Designing a minibinder against a bacterial polyketide synthase

The target is a bacterial polyketide synthase, or possibly one domain of it.

Target sequence: MAEKANASGNPVAVVAGGSTGIGASVATRLDEEGYRVVVVGSKSVEEGKAVAASLHDGLFLQADLGEADAAQHVVTAVENRYGRLDTVVYAAGTTVRIPHSDIQAVTDEVWEDILRMNVLGPWRFVRAAESLLKRGGQGNLIVVGALAGVDTGGSSLPYAVSKAAVHHMCKLLGWALGPHVRVNVVAPGFIETRWTEDWAELRSLVTEKAPLHRTGRPEEIAEIVIGLMRSTYVTGQVVVADGGLSLVP

Starting binder: FRESLRKVMLKIAKELREEGTEESNAIADMVFEAIEDIDKMKDKSPAVDTRILRRLLQILDGYGQ

Every structure and every effect on binding here is computed from a model of the interface, not measured.

If we make R54I, the starting design is predicted to be outperformed as a binder. In the binder's third helix, Arg54 hydrogen-bonds to the backbone of the target's Leu245 and Val248. Isoleucine gives up those bonds and rests against Leu245 and Ser246, while the binder's Arg51 takes over bonding to Val248. A compact hydrophobic side chain seems to suit this spot, and the candidate becomes the current lead.

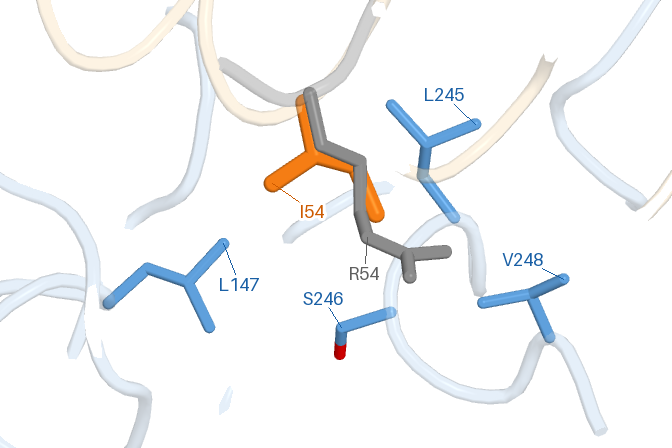
R54I near the target's Leu245, Ser246 and Val248, with the old side chain gray, the new one orange and target residues blue. Only one of the repeated predictions is pictured each time, with dashes for its possible hydrogen bonds; only those that persist from model to model count as bonds in the text.

The modeled complex suggests that L53G/Y63V, versus the current lead, greatly loosens binding. The binder's Leu53 lies against the target's Leu205, Val206 and Lys209, and Tyr63, in its tail, touches the target's Trp195. With both cut down, the model cannot place the binder reliably. Lost hydrophobic surface is a likely cause, though we cannot divide the blame.

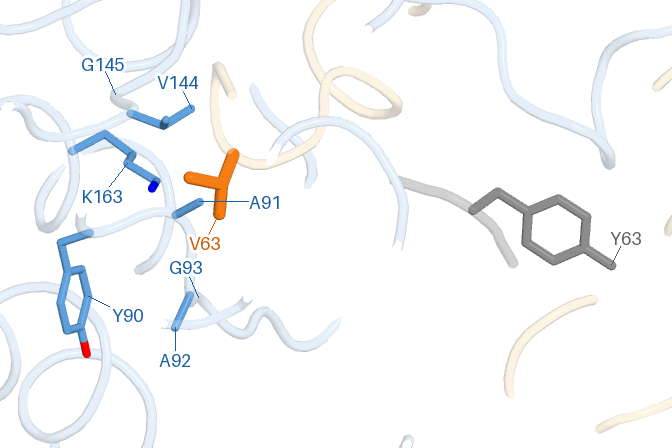
Y63V, laid onto the earlier design's pose, with the target's Tyr90, Val144 and Lys163.

Here is the call for F1W/I12V: predicted binding is down. At the binder's tip, tryptophan keeps phenylalanine's contacts with the target's Leu205 and Lys209 and hydrogen-bonds to Glu208. In the first helix, the shorter Val12 still reaches the target's Trp199 but loses Leu202. That lost packing may outweigh the new bond.

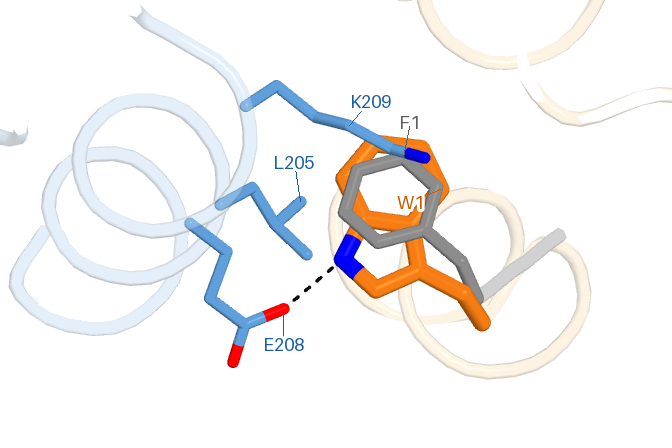
F1W beside the target's Leu205, Glu208 and Lys209.

With E33D, the current lead is expected to be roughly matched. Glu33, in the binder's second helix, hydrogen-bonds to the target's Ser101, whereas the shorter aspartate only grazes Pro99. The bond apparently matters little, and we keep the lead.

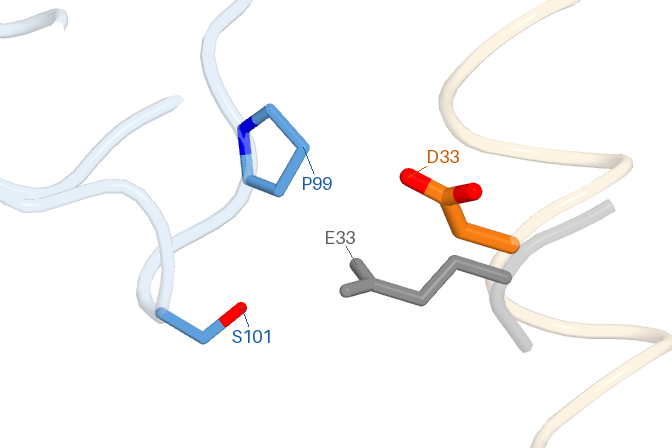
E33D with the target's Pro99 and Ser101.

Modeling suggests that R51W/G62V loosens binding sharply. The binder's Arg51 donates hydrogen bonds to the backbone of the target's Val248 and Pro249, and tryptophan finds no lasting contact in its place. Val62 adds packing against the target's Thr95 and Arg97, but the neighboring binder residue, Asp61, loses its backbone bond to Arg97. Perhaps the tail needs glycine's flexibility, although either substitution could be responsible.

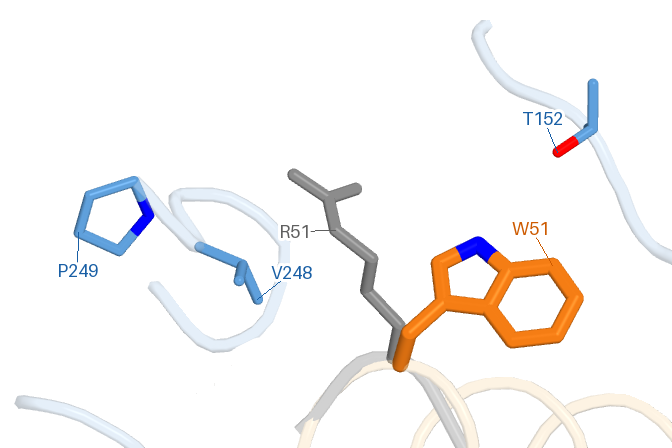
R51W near the target's Thr152, Val248 and Pro249.

For I12N/L60A, the call is that predicted binding is far down. The binder's Ile12 and Leu60 both touch the target's Trp199, and Ile12 also meets Leu202. Making one polar and the other small leaves no trustworthy model of the complex, plausibly because this hydrophobic cluster comes apart.

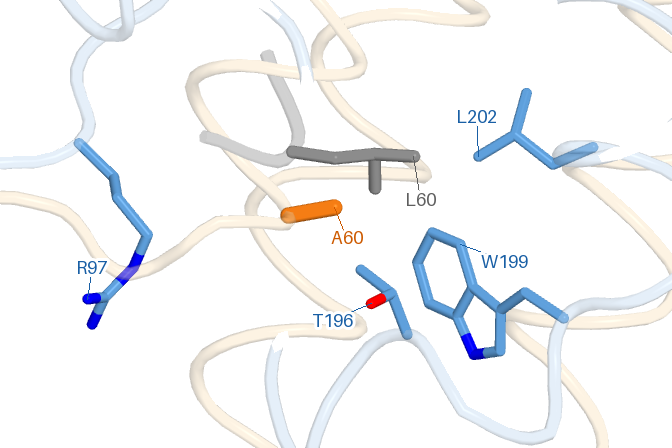
L60A with the target's Arg97, Trp199 and Leu202.

If E23Q/P46E goes ahead, the current lead is predicted to be outperformed. The binder's Glu23 gives up a salt bridge to the target's Arg97, which glutamine merely brushes. Position 46, in the third helix, hardly reaches the target's Lys209 before or after. The binder's tail gains packing on the target's Trp195 and Trp199, but the contacts at the substituted sites do not explain the improvement. Both substitutions carry forward.

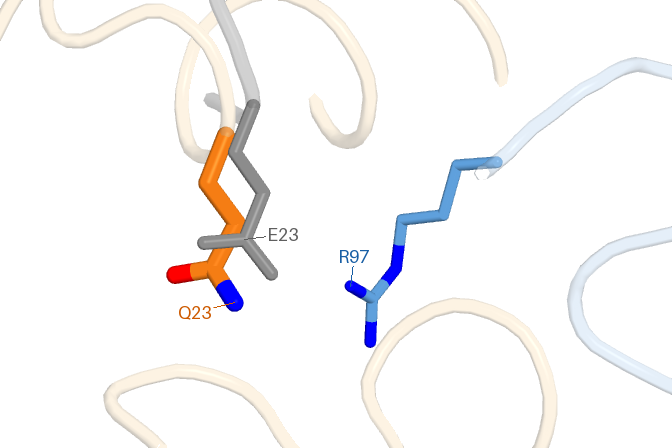
E23Q beside the target's Arg97.

The modeled complex suggests that E15K/Q58M tightens binding. In the binder's third helix, methionine keeps glutamine's contacts with the target's Gly153 and Gly154 and extends to Leu147 and Ala148, nonpolar partners that suit it. Lys15 lies against the target's Trp199, where glutamate made a hydrogen bond. The first helix also engages the target's tryptophans through Lys11, Leu16 and Glu19, while the binder's Leu60 and Tyr63 slip off Trp199. Either substitution may drive the gain, and the pair enters the current lead.

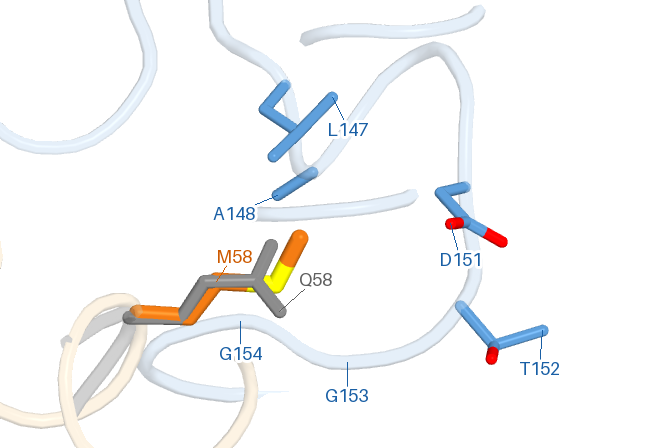
Q58M among the target's Leu147, Ala148, Gly153 and Gly154.

The call for L53A/L60E is a steep drop in predicted binding. Alanine removes most of the binder side chain that meets the target's Leu205, Val206, Lys209 and Leu245. Glutamate puts a charge where Leu60 lightly touches the target's Arg97, Trp195 and Leu202. No dependable docking emerges, and either change could account for that.

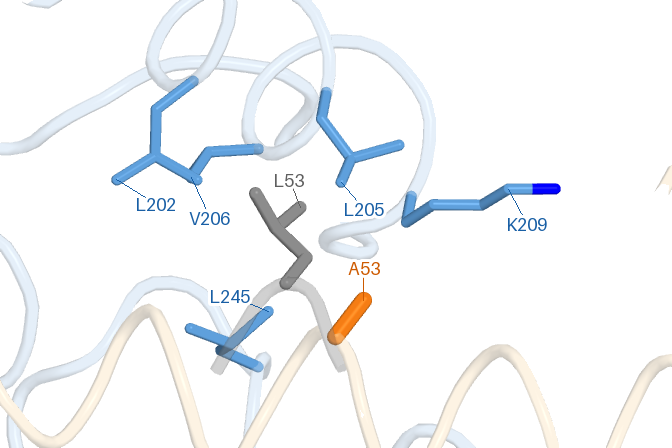
L53A facing the target's Leu205, Val206, Lys209 and Leu245.

If we make L60Y alone, the current lead is expected to remain by far the better binder. Tyrosine reaches the target's Trp199 and makes a backbone bond to Arg97. However, the binder's Lys11 and Lys15 lose Trp199, and Leu16 loses Trp195. The ring seems to crowd out the first helix, so leucine's light contacts probably understate how well it fits.

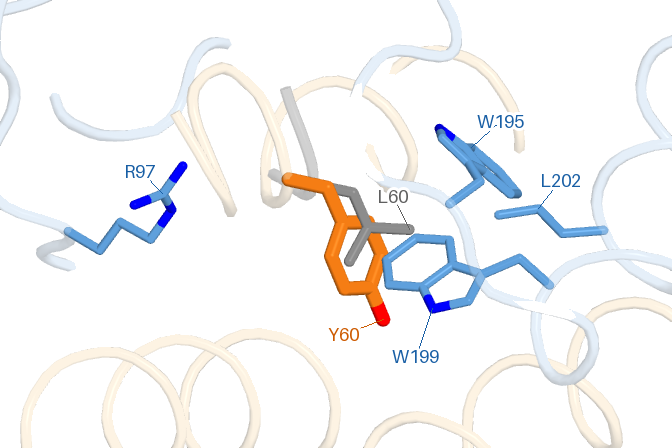
L60Y with the target's Arg97, Trp195, Trp199 and Leu202.

The model suggests that M30Q/D61E leaves binding about unchanged. In the binder's second helix, glutamine trades methionine's packing on the target's Ile98 and Ser155 for hydrogen bonds to their backbones. Glu61 keeps the backbone bond to the target's Arg97 and adds a bond to Tyr159. Meanwhile the binder's Gln23 loses a bond it has by now formed with Arg97. Gains and losses may cancel, and the lead stands.

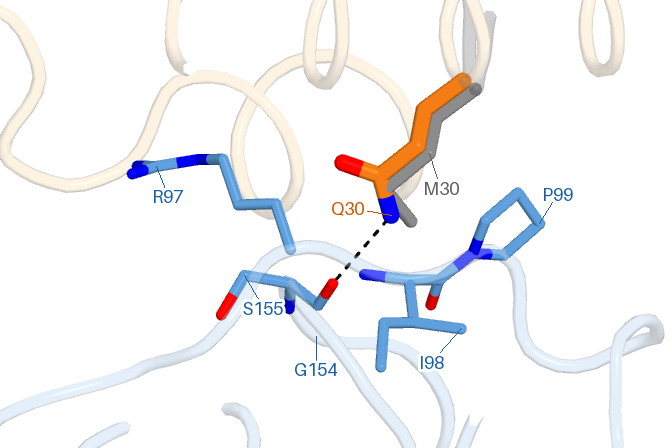
M30Q beside the target's Arg97, Ile98, Pro99 and Ser155.

Here is the call for K11M/A26I: predicted binding is down. At binder position 11, methionine still lies against the target's Trp199 but cannot make lysine's salt bridge to Glu201. Ile26 presses more closely on the target's Arg97 than alanine does, while the binder's Gln23 loses its bond there. The added packing seems not to repay the lost polar contacts.

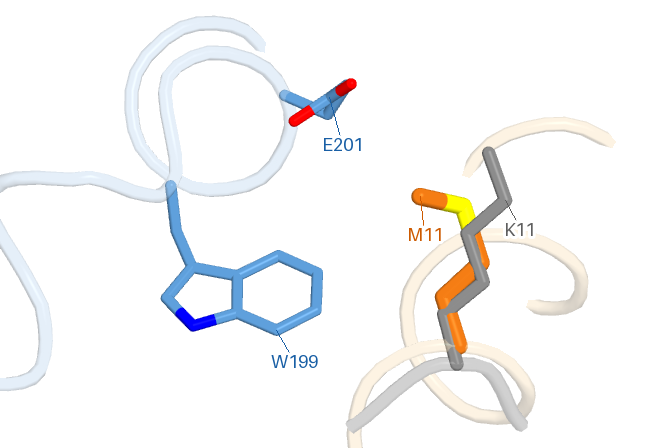
K11M with the target's Trp199 and Glu201.

Against F1E/T50Y, the current lead is predicted to be much the better binder. The binder's Phe1 covers the target's Leu205, Glu208 and Lys209, whereas glutamate pairs with Lys209 but sits near the like charge of Glu208. Tyr50, in the third helix, extends threonine's contacts with the target's Leu245 and Val248 to Lys209 and Pro249. Yet the first helix loses packing on the target's Leu205, Trp195 and Trp199, so either the charge or the bulk may be unseating it.

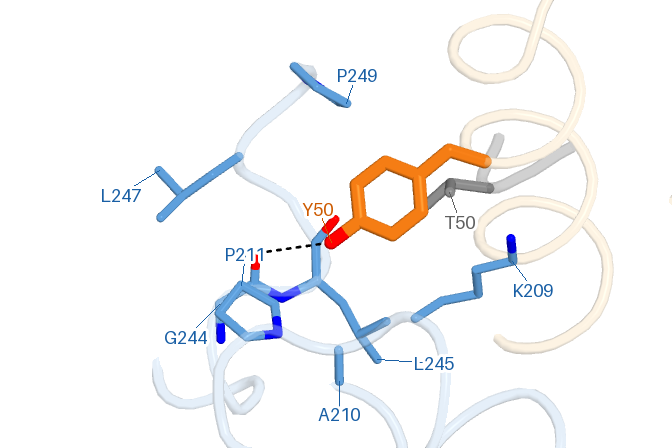
T50Y near the target's Lys209, Leu245 and Pro249.

The modeled complex suggests that E46Q/L60Q loosens binding greatly. Binder position 46 stays at the fringe of the target's Lys209. Gln60 bonds to the target's Arg97, Ile191 and Thr193 and lies against Phe190 and Trp195, but the binder's Glu19 loses Trp195 and Tyr63 loses its bond to Thr193. Extra hydrogen bonds may not cover the cost of putting an amide in largely nonpolar surroundings.

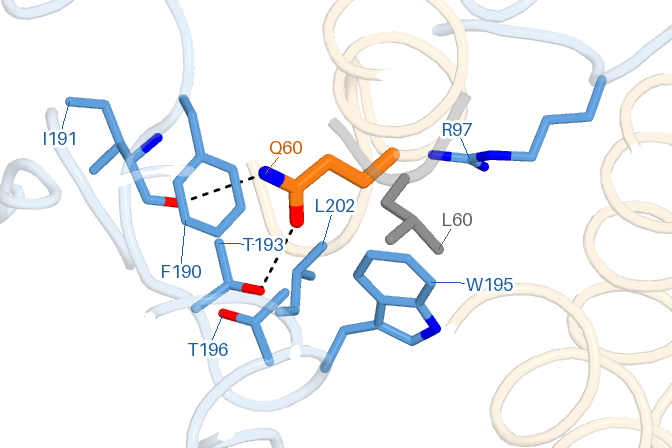
L60Q among the target's Phe190, Ile191, Thr193 and Trp195.

For I12L/L60S, predicted binding is far down. The binder's Ile12 spans the target's Trp195 and Trp199, while leucine reaches only Trp199. Ser60 touches Trp195 and makes a backbone bond to the target's Arg97, but the binder's Lys11 and Glu19 lose their tryptophan contacts. Again a change at 60 accompanies a looser first helix, though Leu12 may contribute.

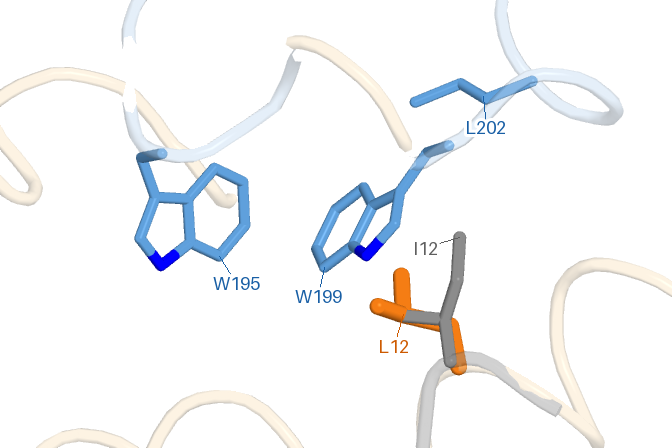
I12L with the target's Trp195, Trp199 and Leu202.

The best design overall carries E15K/E23Q/P46E/R54I/Q58M. It has a confidently modeled interface and is predicted to bind far better than the start.

Final binder: FRESLRKVMLKIAKKLREEGTEQSNAIADMVFEAIEDIDKMKDKSEAVDTRILIRLLMILDGYGQ

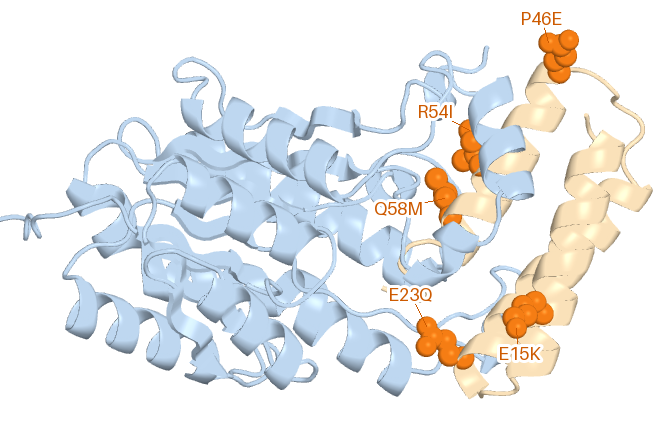
The final complex, with the target pale blue, the binder pale orange and side chains that differ from the start as orange spheres.

So what does this target want? The predictions favor a hydrophobic third helix: Leu53 and Leu57 against the target's Leu202 to Lys209 stretch, Ile54 against Leu245, and Met58 reaching Leu147 and Ala148. They favor a first helix that covers the target's Trp195 and Trp199 with Ile12, Lys15 and Leu16, with Phe1 on Leu205 and a positive Lys11 opposite Glu201. Polar bonds complete the interface, from the binder's Arg51 to the target's Val248 and from the backbone of binder residues 59 and 61 to Arg97. Binder positions 30, 33 and 61 appear tolerant of the modest changes tried.

Above all, the predictions favor keeping Leu60, since smaller, polar, charged and aromatic replacements all appear in much poorer candidates, though only tyrosine is tested alone. On evidence from paired substitutions, they also discourage shrinking Leu53, replacing Ile12, and adding contacts that pull the first helix off the target's tryptophans.